Side-chain changes in a nanobody designed against Diablo

Our target is mitochondrial Diablo homolog, from jawed vertebrates: MASLPRRLLWSVSYIVRESFPIVSKRNCVSLLQGSWRKVLSVGVGTSLCAIPVGQRSEPTLSSESLIKRAASLVADSSSTFLSQTTYALVESLTEYTTAVYTLISLQQKYSSLLDKINSNEESAIWQVIIGARVQINQLKEQYMKYESSWQRAVSLSEMAAEAAYQSGADQASMTVRNHIQIVQTQVQGARDQAHMAEVQLAASQTEEIKRTITEDKGNPPSGGSPRNSLSEEEDIPEAYLRED

Our starting binder is a nanobody of 126 residues: EVQLLESGGGLVQPGGSLRLSCAASGFTFRRHTMSWVRQAPGKGPEWVSGIMPSGGSTYYADSVQGRFTISRDNSKNTLYLQMNSLRAEDTAVYYCARTYLIIGANGGIRFTVLSRGQGTLVTVSS

Predicted complex (target, then binder):
């Protein structure tokens, strides 16, 4: 890790510590996992599908009744998987969103320091900013992996809800369908926040270019009115690409 | 108004050296990334080198890495390009450019040209 100059160490370290040491804290949703344990611990021998036949529960002796109970068990299990994948996806989207806002803050801090730093300090800050961009890409790959798992959990839960409905387990079917709707809303909220962060990063870069051009042309922007955005775009020539 | 005036071009033999200068005015020089861009006869423009506002980091096209050195003097508002071990394929008009740096998805660097000068011709031939 490149050493930062002492006079900048606090500001840059503060931004980095607030943002990048964020390790995904995963608290398992033990409520649904407890449902699995309760079903497994019902004490009906060593098989979950082995119900003591003929033990005086007339509604539970028919094949229809046994299939209904099995469909309810599958629905409960699918809810556990859905909860776990939802938590992982939302948390990973939140980590990504935080990392994007951190990059915005680092770029803004660098801009505020342009007149106050020497060449060694500038190099150190740029390495931190480049590292932050690489971290964002890694976090994007991570949440996309959980997106795939979550979509499979949603599909499984939809199938389990339909099987429960067809088997007459209406309450189990409705419970799963409500759960799916809740998690879809939660995931969409996290996606929207990630998208807003991406939009703000792009806007921040565009605003910095425009501010730079305006400062070179003097103050205020032409005519004392808001800047003519067409005039600003006419001053930006063809981009050149340089990659390492 | 932004003005970038290049100088130091000329005729040089292969293996020789030249130092280009660019005098900048009309903008706050110390706050901008600066670049050298060249255009060979009949070819499109090629980015050669770039430098951060305080000179802390420098970047080079693969074709010139190890032979060219970009530098700047913010007290004199001047950009430099030291060109060593010149080759015939380095023959071009060299432009000083005011640029803006964008960091790409994999941490790659892209310099966007905001304005450029009139250029100075460098000819490398026997």
């Amino acid at each position: 890790m490149a050493s930062l100059p002492r006079r900048l160490l606090w500001s840059v370290s503060y931004i980095v510590r607030e943002s990048f040491p964020i390790v995904s804290k995963r608290n398992c949703v033990s409520l649904l996992q407890g449902s699995w344990r309760k079903v497994l611990s019902v004490g009906v021998g060593t098989s979950l599908c082995a119900i003591p036949v003929g033990q005086r529960s007339e509604p539970t002796l028919s094949s229809e009744s046994l299939i209904k109970r099995a469909a309810s068990l599958v629905a409960d299990s699918s809810s556990t998987f859905l909860s776990q994948t939802t938590y992982a996806l939302v948390e990973s989207l939140t980590e990504y969103t935080t990392a994007v806002y951190t990059l915005i803050s680092l770029q803004q801090k660098y801009s505020s320091l342009l007149d106050k730093i020497n060449s060694n300090e500038e190099s150190a800050i740029w390495q931190v900013i480049i590292g932050a961009r690489v971290q964002i890409n890694q976090l994007k790959e991570q949440y996309m992996k959980y997106e795939s798992s979550w979509q499979r959990a949603v599909s499984l839960s939809e199938m389990a809800a339909e099987a429960a409905y067809q088997s007459g387990a209406d309450q189990a079917s409705m419970t799963v369908r409500n759960h799916i709707q809740i998690v879809q809303t939660q995931v969409q909220g996290a996606r929207d926040q990630a998208h807003m962060a991406e939009v703000q990063l792009a806007a921040s870069q565009t605003e910095e270019i425009k501010r730079t051009i305006t400062e070179d042309k003097g103050n205020p922007p032409s005519g004392g009115s808001p800047r003519n955005s067409l005039s600003e775009e006419e001053d930006i020539p063809e981009a050149y690409l340089r990659e390492d | 108004e932004v003005q970038l005036l290049e100088s130091g071009g000329g005729l040089v033999q292969p293996g020789g050296s030249l130092r280009l200068s660019c005098a900048a005015s009309g903008f706050t020089f110390r706050r901008h990334t600066m670049s050298w861009v060249r255009q060979a006869p009949g070819k499109g423009p090629e980015w050669v080198s770039g430098i951060m506002p305080s000179g802390g980091s420098t970047y080079y096209a693969d074709s010139v890495q190890g032979r060219f050195t970009i530098s700047r003097d913010n007290s004199k508002n001047t950009l430099y390009l030291q060109m060593n071990s010149l080759r015939a394929e380095d023959t071009a008009v060299y432009y000083c450019a005011r640029t803006y740096l964008i960091i790409g998805a994999n941490g790659g660097i892209r310099f966007t040209v905001l304005s450029r000068g009139q250029g100075t011709l460098v000819t490398v031939s026997s």

The site is largely helical. The nanobody's CDR1 loop forms salt bridges with target D115 and E215, while CDR2 sits against target L114, E122 and W126. CDR3 spans the target's W126 and R133, the helix bearing E208, and the loop around Y240. Numbering is sequential along each chain and follows no antibody scheme.

Every structure and binding outcome here is a computed prediction, with no experiment behind it. Each candidate is made from, and compared with, the best design so far, which we call the incumbent.

1. We begin with R110K in CDR3, where the arginine rests against target Y240. The predicted effect is neutral, and the starting design stays. The lysine lies against target E238 instead, so a long, positively charged side chain seems able to use either partner in this loop.

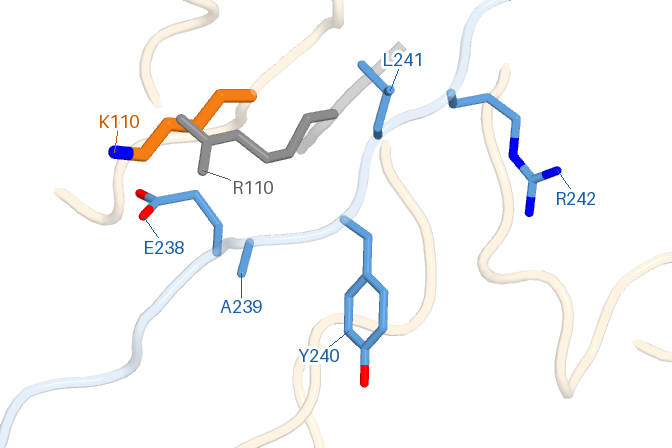
R110K is shown near target E238 to R242, with the old side chain gray, the new one orange and target residues blue. Each close-up shows one of several predicted models, with close polar atoms joined by dashes; the text follows the consensus of the predictions, so the two can differ.

2. Next is S54R in CDR2. The serine hydrogen-bonds to the backbone of target I117 and touches target E122, to which its own backbone also bonds. Here the predicted effect is positive, and this candidate becomes the incumbent. Arginine keeps the E122 contacts, lacks the I117 bond in this model, and reaches target L114. Its long hydrocarbon stem probably covers the leucine in a way serine cannot.

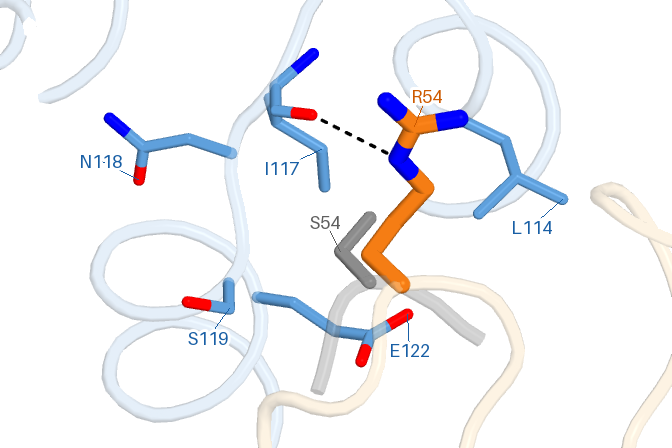
S54R is shown with target L114, I117, S119 and E122.

3. One position along, G55N replaces a glycine whose backbone bonds to target E122. The predicted effect is negative, so glycine stays. Asparagine only grazes target S119, and binder positions 54, 55 and 56 all lose their backbone bonds to E122. New links from binder R31 to target E215 and from binder G107 to target R133 apparently fail to compensate. Glycine's flexibility may let the turn wrap around the glutamate.

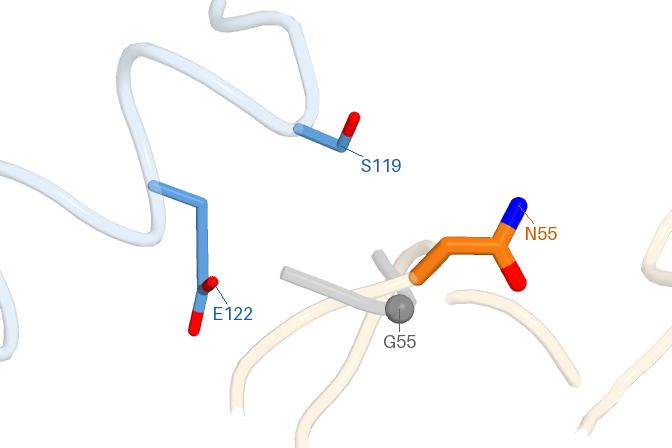
G55N is shown beside target S119 and E122.

4. T58P+T99V changes a threonine in CDR2 and another in CDR3, neither in lasting contact with the target. The pair has a positive predicted effect, and both mutations carry forward. The new residues make no steady contact either, but the pose shifts: binder S57 gains a backbone bond to target S123, and binder Y100 meets target Q205. Proline's rigidity or valine's nonpolar surface may help shape the loops, though we cannot separate their contributions.

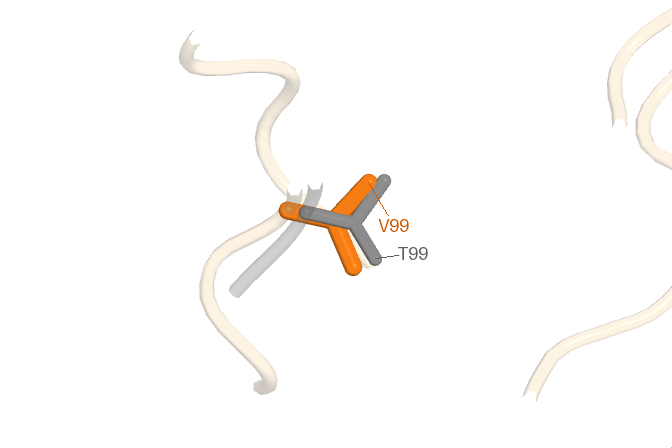
T99V is shown with the old binder laid onto the new pose and no target residue near enough to draw.

5. G55Q+A105E alters the glycine bonded to target E122 and a CDR3 alanine that brushes target R133 and N137. The predicted effect is strongly negative, and we keep the incumbent. No reliable pose emerges, so there are no new contacts to interpret. A disturbed CDR2 turn is plausible, but the added bulk and charge at 105 could also be responsible.

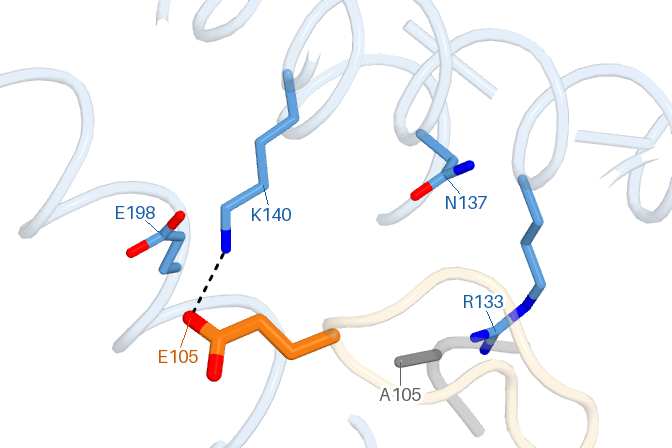
A105E is shown with target R133, N137, K140 and E198.

6. Now consider P53R, at a CDR2 proline lying against target L114. This mutation is dropped, as its predicted effect is negative. In a shifted pose, arginine still touches L114 and adds a backbone bond to target E122 and a salt bridge to target E208. Those gains do not explain the result; perhaps the loop depends on the constraint of the proline ring.

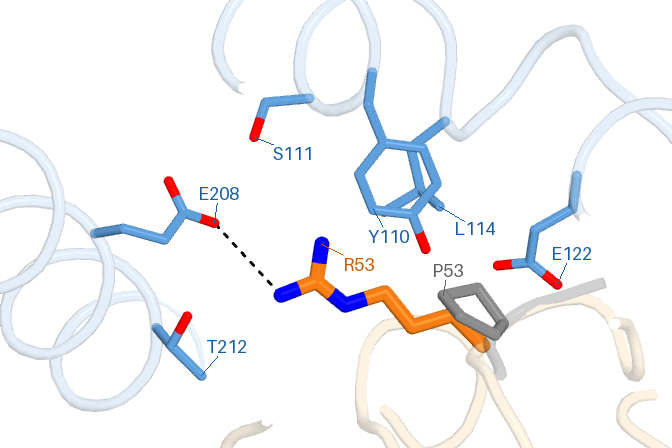
P53R is shown among target Y110, L114, E122 and E208.

7. G55N+G107V+I109M changes the glycine at target E122 along with two CDR3 residues. Binder G107 skims target I130 and V134, and binder I109 skims I130. Overall the predicted effect is neutral, leaving the incumbent in place. The backbones of N55 and V107 bond to target S119 and R133, respectively. M109 contacts target I130, R133, L241 and E243 and pairs its backbone with that of L241, while binder R54 loses its bond to E122. Since G55N alone is unfavorable in an earlier background, the CDR3 gains may offset a cost in CDR2.

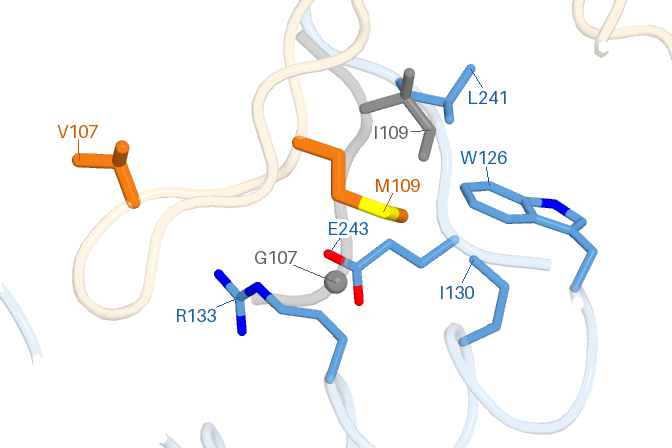
I109M and G107V are shown near target I130, R133, L241 and E243, with the old binder laid onto the new pose.

8. P53H puts histidine in place of the proline that touches target L114. Its predicted effect is negative by a wide margin, and proline remains. Histidine keeps that contact and makes a backbone bond to target E122, but the pose moves and binder R31 and R54 both come away from L114. As with arginine, a larger residue without proline's backbone constraint may change how the loop is seated.

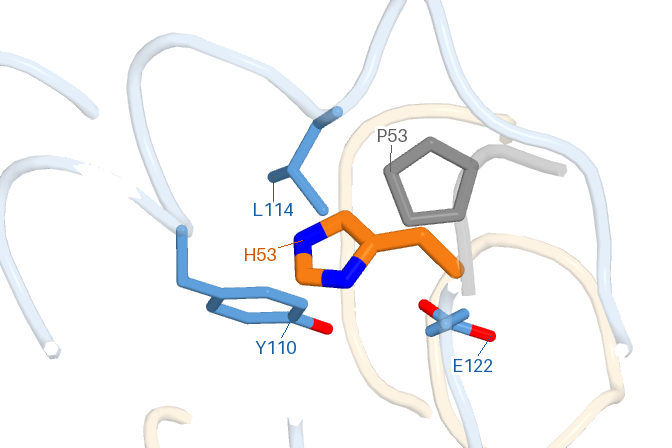
P53H is shown with target Y110, L114 and E122.

9. In M52P+Y100Q, the original CDR2 methionine lies against target E122 and W126. The CDR3 tyrosine covers target Q205, E208 and I209 and hydrogen-bonds to E208. We see little predicted effect either way, and neither mutation is kept. P52 retains only E122, and Q100 only I209. The shifted pose may make up the difference, as binder I102, G107 and L114 gain contacts with target Q205, R133 and T212, respectively.

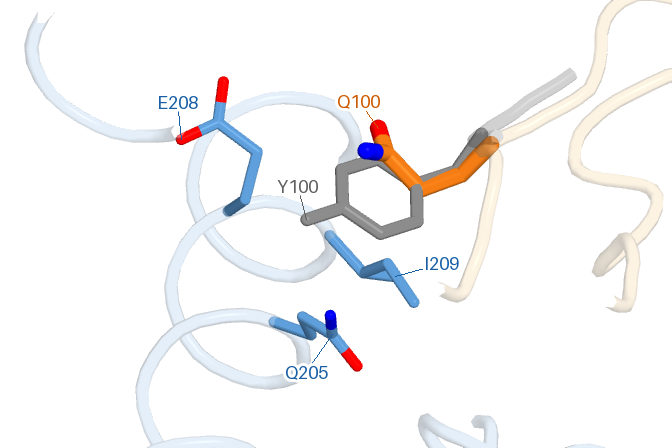
Y100Q is shown beside target Q205, E208 and I209.

10. S57N+G108Y replaces a CDR2 serine hydrogen-bonded to target S123 and a CDR3 glycine with no regular partner. The incumbent holds, because the predicted effect is neutral. As the pose adjusts, N57 keeps the backbone bond to S123, loses the side-chain bond, and rests against target S123, W126 and Y240. Y108 meets target P237 and E238. The larger residues reach more surface, and the contacts do not reveal why that brings no advantage.

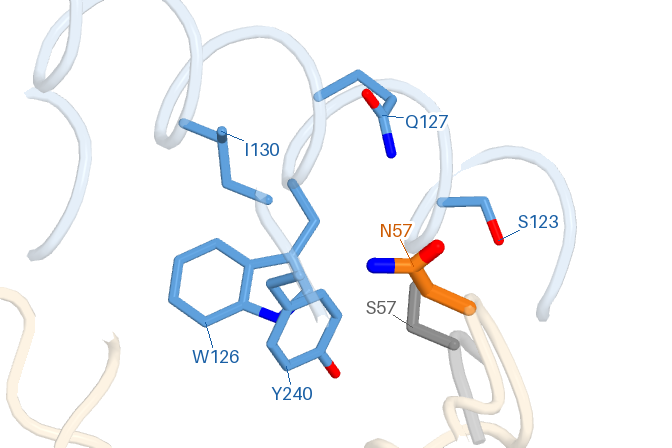
S57N is shown with target S123, W126 and Y240.

11. Within CDR3, G108D+T112V changes that same glycine and a threonine in faint contact with target L241. The predicted effect is again neutral, and we leave both behind. The binder shifts, placing D108 against L241 and V112 against target E233. Each pairing sets a charged residue against a nonpolar one, which probably offers little.

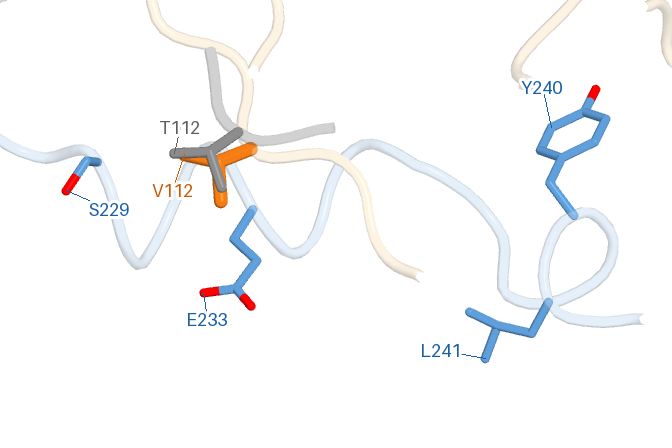
T112V is shown near target S229, E233, Y240 and L241.

12. G55R+A105Q returns to the glycine bonded to target E122 and the alanine at the edge of target R133 and N137. A large negative predicted effect rules this candidate out, and its placement on the target is too uncertain to read. Candidate 5 fares similarly with different charges, suggesting that bulk or lost backbone freedom matters more than charge. Neither pair tells us which position is chiefly responsible.

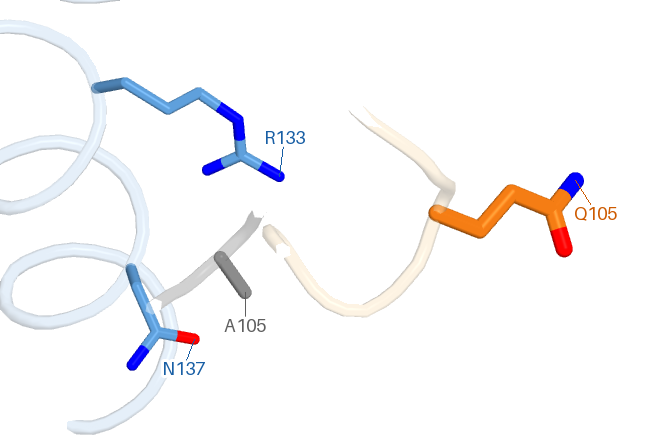
A105Q is shown near target R133 and N137, with the variant laid onto the earlier design's pose.

13. Y59T+I103V+F111R spans two loops. In CDR2, Y59 grazes target I130. In CDR3, I103 contacts target W126 and R133, with a backbone bond to R133, and F111 leans on target P237. Together they have a positive predicted effect, giving a new incumbent. T59 only brushes target Y240. V103 still touches W126 and R133, adds target L103 and Q107, and moves its backbone bond to target Q205. R111 lies along target I236 and bonds to the backbone of P237. The smaller valine may fit better between the helices, and arginine offers a hydrogen bond that phenylalanine cannot, but neither is tested alone.

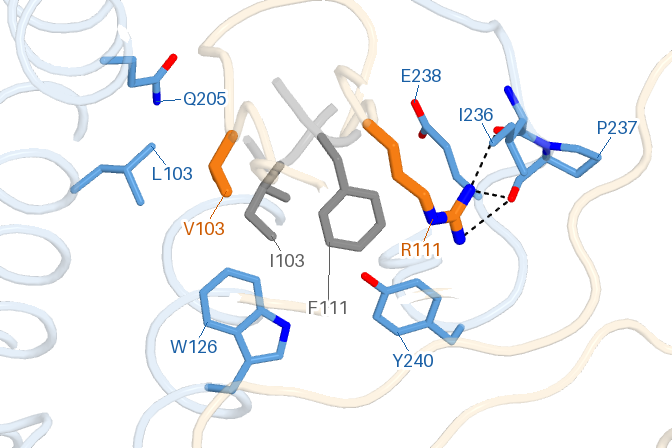
I103V and F111R are shown with target L103, W126, Q205, I236 and P237.

14. T59Y restores tyrosine where the threonine lightly touches target Y240. The predicted effect is neutral, so threonine stays. The tyrosine finds no stable contact, which suggests that the previous gain comes from I103V, F111R or both.

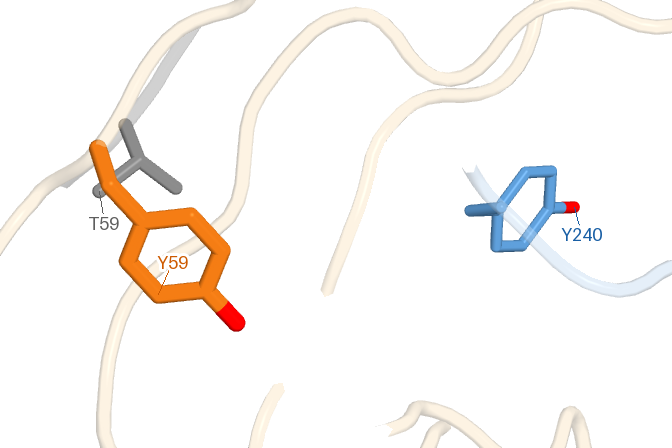
T59Y is shown beside target Y240.

The best design overall is candidate 13, carrying S54R+T58P+Y59T+T99V+I103V+F111R. Relative to the start, the predicted effect is strongly positive, although the modelled interface is only moderately confident.

Its sequence is: EVQLLESGGGLVQPGGSLRLSCAASGFTFRRHTMSWVRQAPGKGPEWVSGIMPRGGSPTYADSVQGRFTISRDNSKNTLYLQMNSLRAEDTAVYYCARVYLIVGANGGIRRTVLSRGQGTLVTVSS

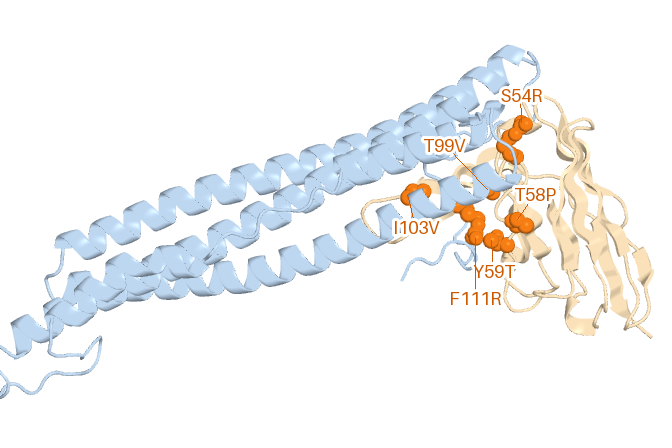
The final complex is shown with the target pale blue, the binder pale orange and side chains that differ from the start as orange spheres.

So what does this target want? The predictions favor a CDR2 turn whose backbone at 54 to 56 bonds to target E122, with proline at 53, a long arginine at 54 reaching target L114, and glycine at 55. Binder R30 and R31 pair with target D115, and binder R98 with target D216, though these positive charges are never varied.

Nonpolar side chains at binder 52, 101 and 103 cover target W126, and binder Y100 lies along the helix bearing target E208. Valine at 103 with arginine at 111 is favored as a combination, as is proline at 58 with valine at 99, away from the contact surface. Position 59 accepts threonine or tyrosine, and 110 arginine or lysine.

The predictions argue against putting large residues in place of binder P53, and against enlarging G55, especially together with A105. Extra contacts alone do not reliably improve predicted binding, and preserving the shape of CDR2 appears to matter more.